# Side-chain replacements in a nanobody against a helix-turn-helix protein

The starting design is a 121-residue nanobody modelled against a helix-turn-helix protein from Pseudomonadota. The structures and binding effects described here may be plausible, but all are computed and none is measured.

Target sequence: MPLLDNLKTAEDLRQQIAAAARDRRLALNLTQKALSDRSGVSIATLRRFEGGGPASLETVLALAEALGALDGFGALFPLPEAQTLDDLDAPAPRRRASGRRAQ

Starting nanobody: QVQLQESGGGLEQPGGSLRLSCATSGVSVSRLNVGWYRQAPGKQRELVATFSAVGLKNYADFVEGRFTISRDNAKNTVYLQMNGLRPEDTAVYYCHAWVSVWGSGRFEEYWGQGTQVTVSS

Numbering is sequential along each chain, with no antibody scheme applied. In CDR3, Trp98 lies against the target's Arg38, Glu65 and Ala66, with Phe107 alongside, while Trp102 and Gly103 reach a target loop at Asp71. Nanobody residues Asn33 and Ser100 hydrogen-bond to the target's Glu65. In CDR2, Val54 and Leu56 rest on the target's Glu58, and Asn58 bonds to its Ser36. Framework Leu47 touches the target's Asp37.

Each variant makes one nanobody replacement in the running best.

## Val54 to Tyr

Replacing Val54 with Tyr decreases predicted affinity. Valine touches only the target's Glu58, whereas tyrosine extends along that helix to Leu61, Ala62 and Glu65, hydrogen-bonding to the last. The added contacts do not explain the decline, and valine stays.

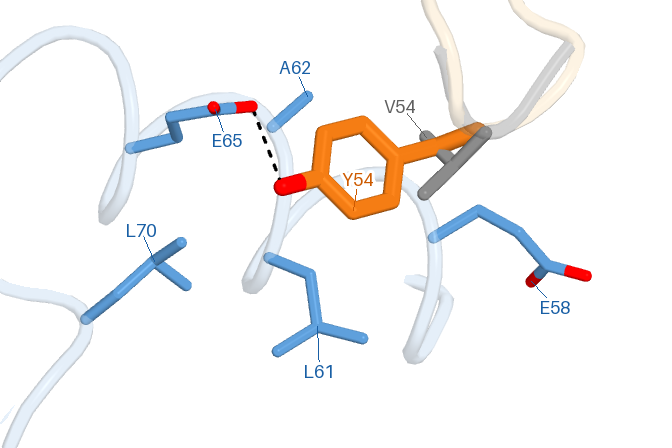
Val54 to Tyr beside the target's Glu58, Leu61, Ala62 and Glu65, with the old side chain gray, the new one orange and target residues blue. Dashes in these pictures mark polar contacts in a single prediction; a bond that most other predictions lack is treated as absent in the text.

## Ser100 to Tyr

With Tyr in place of Ser100, the design ranks better and becomes the running best. Serine offers a hydrogen bond to the target's Glu65; tyrosine lies across Glu65, Gly68, Leu70 and Asp71 and bonds to Asp71. The ring probably covers surface that serine cannot reach. Elsewhere, nanobody Phe107 gains contact with the target's Gly68, and nanobody Glu109 forms a salt bridge with Arg38.

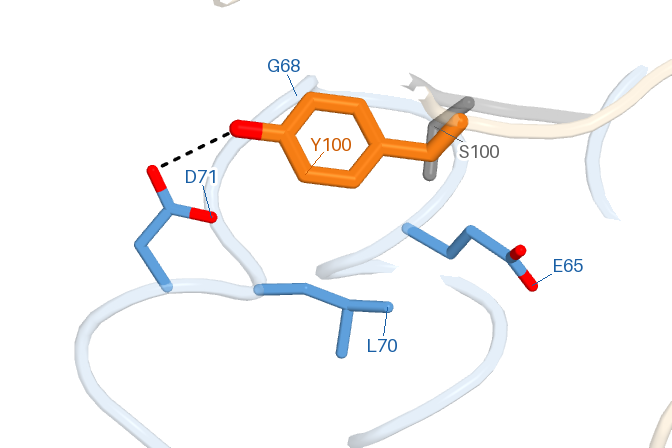
Ser100 to Tyr with the target's Glu65, Gly68, Leu70 and Asp71.

## Leu56 to Ile

Ile at position 56 ranks worse, so leucine remains. Both isomers touch the target's Glu58, but nanobody Asn58 loses its bond to Ser36, and both Phe107 and Glu109 lose contact with the target's Arg38. Branching closer to the backbone may shift how the nanobody sits.

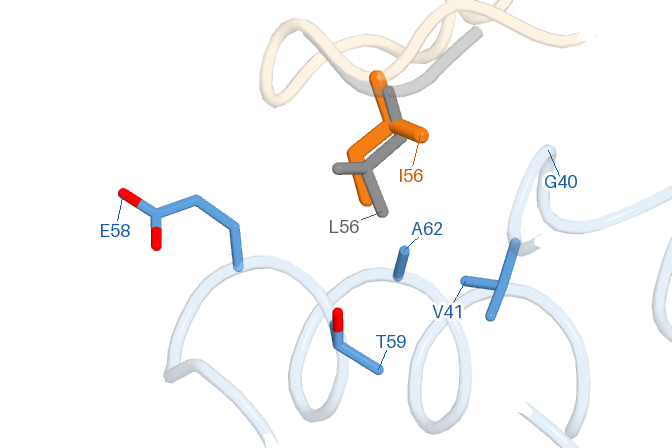
Leu56 to Ile near the target's Gly40, Val41 and Glu58.

## Phe107 to Trp

Exchanging Phe107 for Trp leaves predicted affinity about the same. Tryptophan keeps the contacts with the target's Arg38, Ala66 and Gly68, adds Leu67 and bonds to the Glu65 backbone. Nanobody Tyr100 also gains a bond to the Gly68 backbone. These additions bring no clear benefit, and phenylalanine is retained.

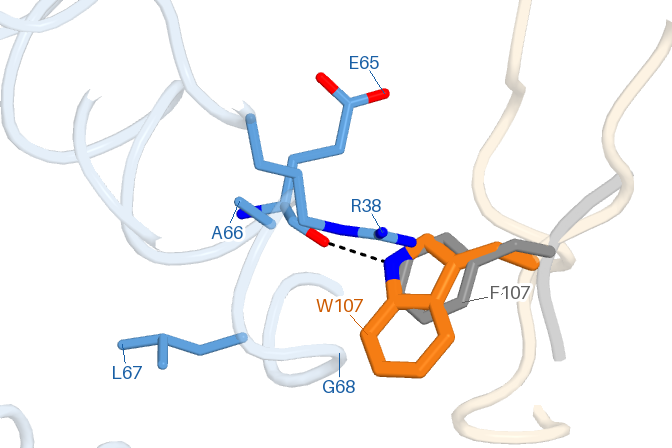
Phe107 to Trp with the target's Arg38, Glu65, Ala66, Leu67 and Gly68.

## Trp98 to Arg

The Trp98 to Arg variant ranks far worse and is dropped. Tryptophan bonds to the backbone of the target's Arg38 and lies against Arg38, Glu65 and Ala66. With arginine, the complex cannot be modelled reliably. A flexible, charged chain is probably a poor substitute for the broad indole ring.

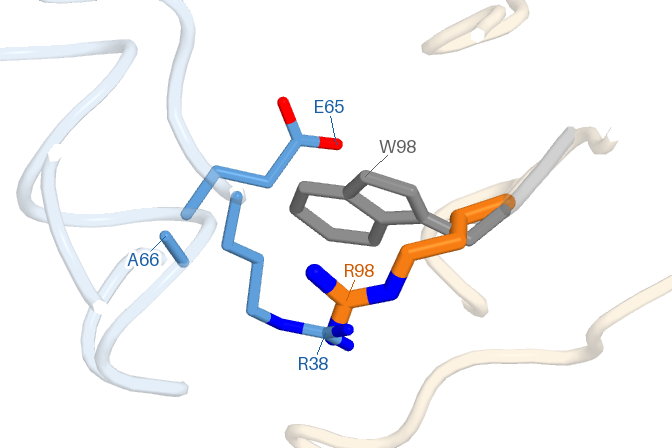
Trp98 to Arg, laid onto the earlier design's pose beside the target's Arg38, Glu65 and Ala66.

## Leu56 to Val

Shortening Leu56 to Val sharply decreases predicted affinity. Valine touches the target's Gly40 and Val41 as well as Glu58, and nanobody Val54 reaches Ala62. As with isoleucine, however, Phe107 and Glu109 disengage from the target's Arg38. Both β-branched residues appear to disturb the fit at a distance, and leucine is kept.

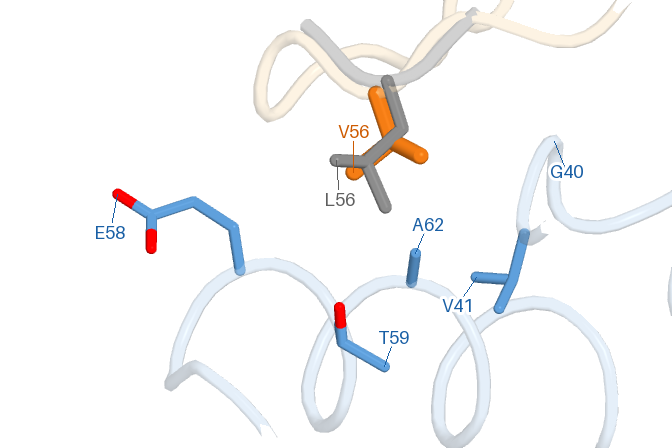
Leu56 to Val near the target's Gly40, Val41, Glu58 and Ala62.

## Trp98 to Asp

Asp in place of Trp98 ranks far worse and is not adopted. No dependable binding geometry emerges. Aspartate is probably too short to span the target's Arg38, Glu65 and Ala66 as tryptophan does, and it would bring negative charge near Glu65.

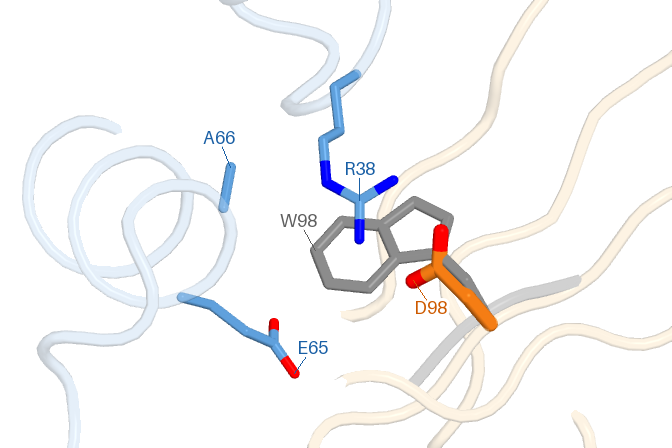
Trp98 to Asp, superimposed on the earlier design's pose with the target's Arg38, Glu65 and Ala66.

## Tyr100 to Trp

The ranking is essentially unchanged when Tyr100 becomes Trp. Tryptophan covers the same target residues, from Glu65 to Asp71, keeps a bond to Asp71 and adds one from its own backbone to Glu65. Either aromatic hydrogen-bond donor seems to suit this patch, and tyrosine stays.

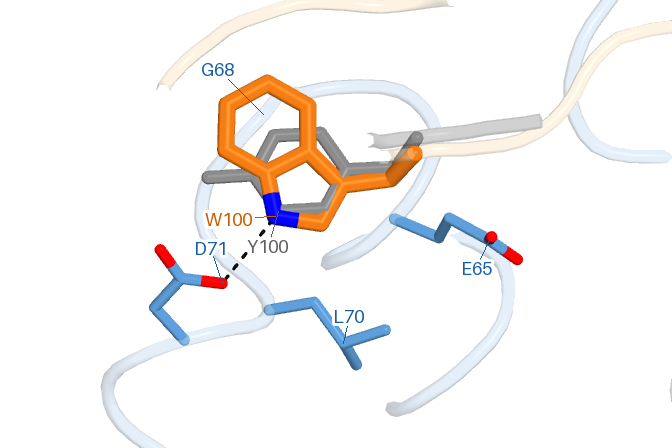
Tyr100 to Trp with the target's Glu65, Gly68, Leu70 and Asp71.

## Ala53 to Leu

Predicted affinity decreases when Ala53 in CDR2 is enlarged to Leu. Both residues only graze the target's Glu65, so the extra nonpolar bulk finds no new partner. The contacts give no clear cause for the loss, and alanine remains.

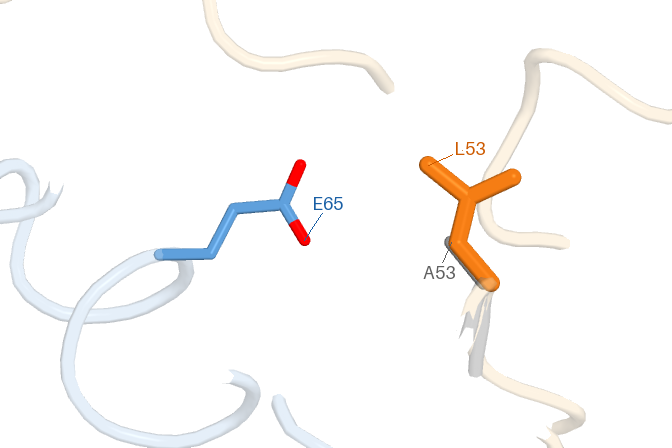
Ala53 to Leu near the target's Glu65.

## Asn58 to His

Replacing the nanobody's Asn58 with His increases predicted affinity, making this the running best. Asparagine bonds to the target's Ser36 and touches Gly40. Histidine keeps both interactions and also rests against Asp37 and hydrogen-bonds to it. Its compact polar ring appears well matched to this helix end, even though nanobody Phe107 loses contact with Arg38.

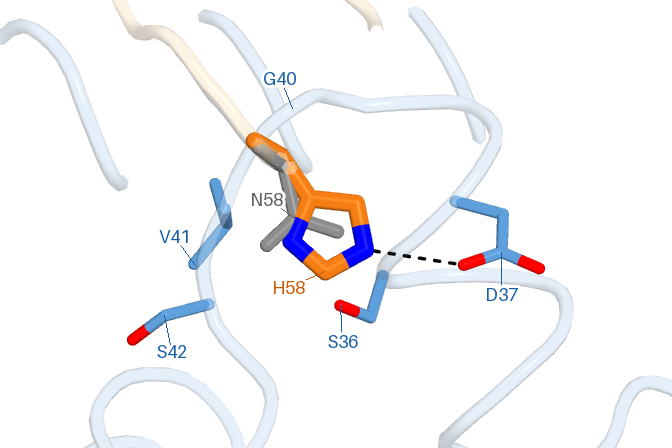
Asn58 to His with the target's Ser36, Asp37 and Gly40.

## Gly103 to Arg

Arg at position 103 ranks about level with glycine, which is retained. The backbone bond to the target's Asp71 persists, and arginine adds contact with that residue but no salt bridge. The useful interaction here probably belongs to the main chain.

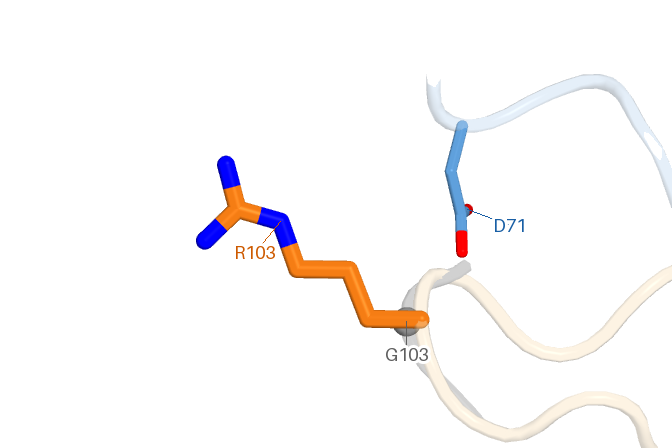
Gly103 to Arg beside the target's Asp71.

## Glu109 to Gln

Changing Glu109 to Gln causes a large decrease in predicted affinity, so glutamate stays. The salt bridge with the target's Arg38 disappears, and glutamine makes no lasting contact with the target. Because the side chains are similar in size, the lost charge is the likely cause.

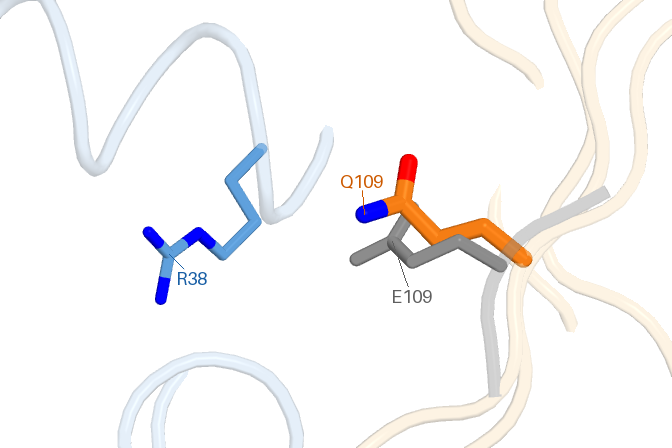
Glu109 to Gln beside the target's Arg38.

## Trp98 to Asp, with His58 present

Made in the running best that now carries His58, Trp98 to Asp again ranks far worse and is discarded. The placement of the nanobody is once more uncertain. Histidine's added contacts evidently cannot compensate for removing the ring from the target's Arg38, Glu65 and Ala66.

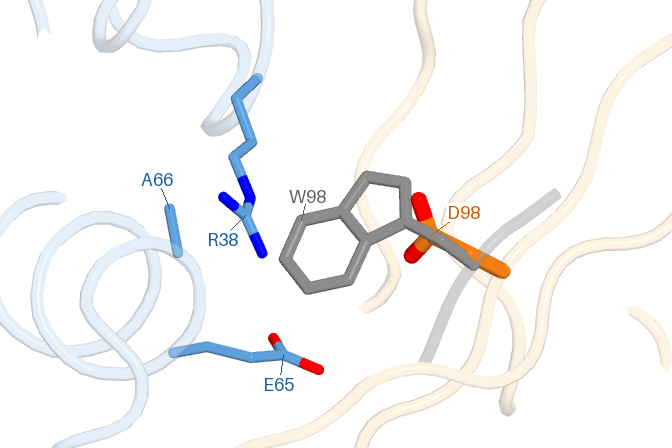
Trp98 to Asp with the target's Arg38, Glu65 and Ala66.

## Trp98 to Val

Predicted affinity decreases steeply with Val at position 98, and tryptophan is kept. This variant also yields no trustworthy model of the complex. Positive, negative and small nonpolar replacements all fare badly, suggesting that the site needs tryptophan's broad surface, its bond to the target's Arg38 backbone, or both.

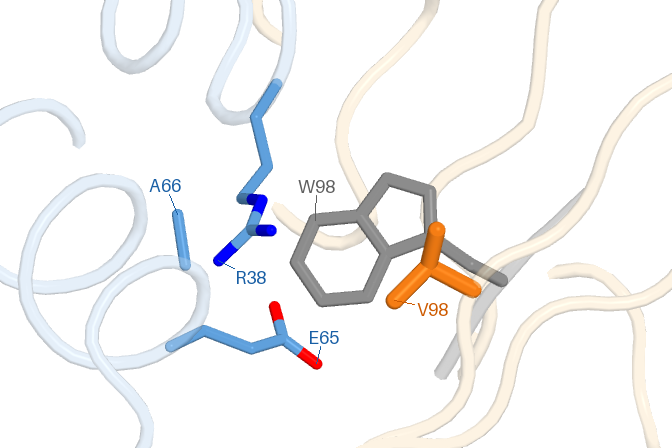
Trp98 to Val with the target's Arg38, Glu65 and Ala66.

## His58 to Tyr

The His58 to Tyr variant ranks worse, leaving histidine in place. Tyrosine touches the target's Gly40 and Ser42 but gives up the bonds to Ser36 and Asp37, while nanobody Phe107 gains contact with Ala66. The longer side chain probably cannot position its polar group where asparagine and histidine do.

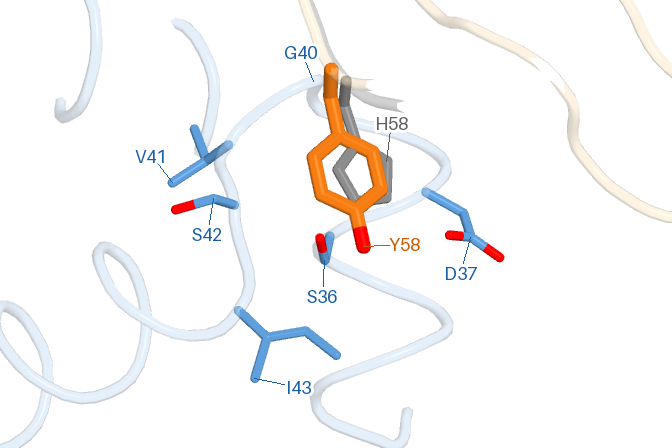
His58 to Tyr with the target's Ser36, Asp37, Gly40 and Ser42.

## Ser52 to Asp

With Asp replacing Ser52 in CDR2, the design ranks far worse and is set aside. Serine only brushes the target's Ser39, yet the variant has no reliably predicted arrangement. That light contact does not account for so large an effect, though the site may lack room for a charged group.

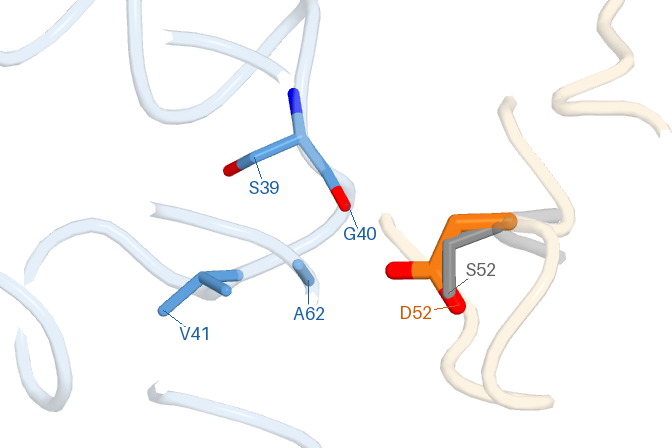
Ser52 to Asp, laid onto the earlier design's pose near the target's Ser39, Gly40 and Val41.

## Leu56 to Met

Met at position 56 decreases predicted affinity and is not carried forward. In the running best, leucine touches the target's Val41 and Glu58; methionine keeps both and adds Thr59. These contacts leave the decline unexplained, but together with isoleucine and valine the result suggests a preference for leucine's particular shape.

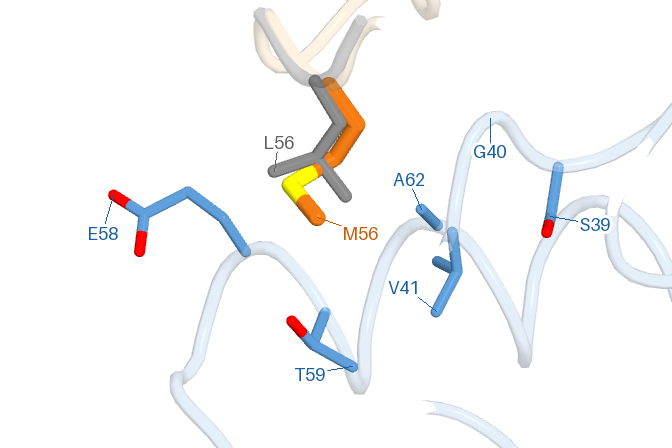
Leu56 to Met near the target's Val41, Glu58 and Thr59.

## Trp102 to Tyr

Predicted affinity increases when Trp102 becomes Tyr, and this variant takes over as the running best. Both rings lie against the target's Leu70 and Asp71, but tyrosine also hydrogen-bonds to the backbone at Gly72 and Gly74. Its hydroxyl probably suits this loop, where glycines leave the main chain accessible.

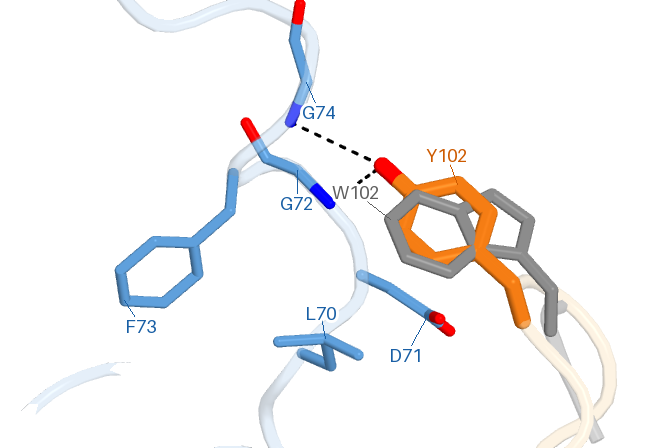
Trp102 to Tyr with the target's Leu70, Asp71, Gly72 and Gly74.

## Glu109 to Asp

Shortening Glu109 to Asp makes little difference to the ranking, and glutamate is retained. Aspartate preserves the salt bridge with the target's Arg38. Set beside the glutamine result, this suggests that charge matters more here than length.

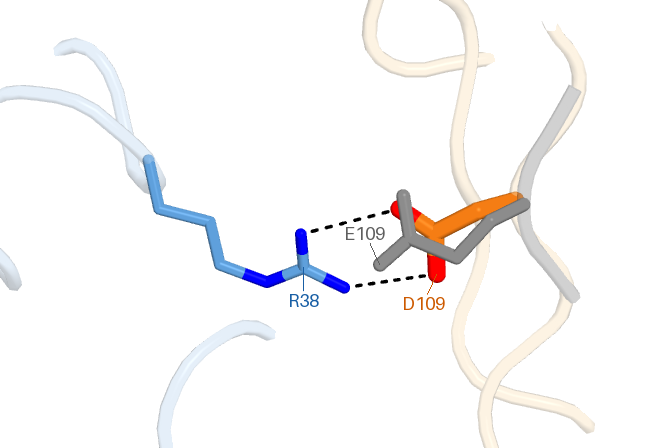
Glu109 to Asp beside the target's Arg38.

## The resulting design

The best design overall combines Ser100 to Tyr, Asn58 to His and Trp102 to Tyr. It ranks far better than the start, and its interface is predicted with confidence. In this model, nanobody Thr50 also bonds to the backbone of the target's Asp37.

Final nanobody: QVQLQESGGGLEQPGGSLRLSCATSGVSVSRLNVGWYRQAPGKQRELVATFSAVGLKHYADFVEGRFTISRDNAKNTVYLQMNGLRPEDTAVYYCHAWVYVYGSGRFEEYWGQGTQVTVSS

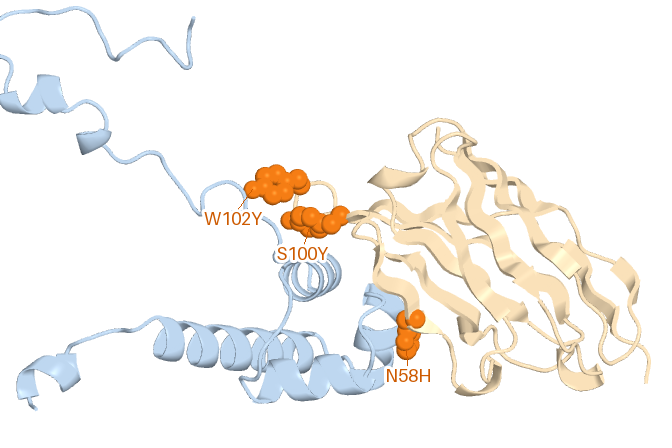
The whole final complex, with the target pale blue, the nanobody pale orange and side chains that differ from the start shown as orange spheres.

## What this target wants from a binder

The predictions favor a nanobody anchored by Trp98 against the target's Arg38, Glu65 and Ala66, with Glu or Asp at position 109 pairing with Arg38. Toward the target loop around Asp71, they favor Tyr or Trp at position 100 and Tyr at 102, combining ring contact with hydrogen bonding. In CDR2, they favor His58 to engage the target's Ser36 and Asp37, and leucine at position 56. Position 103 tolerates Gly or Arg, and position 107 Phe or Trp.

The same predictions disfavor charged or small residues at nanobody position 98, neutralizing 109, Asp at 52, and Ile, Val or Met at 56. Extra bulk in CDR2, as Leu53, Tyr54 or Tyr58, also ranks worse. A longer list of contacts does not by itself raise predicted affinity: the favored replacements add hydrogen bonds to new partners while keeping contact with the target residues already engaged.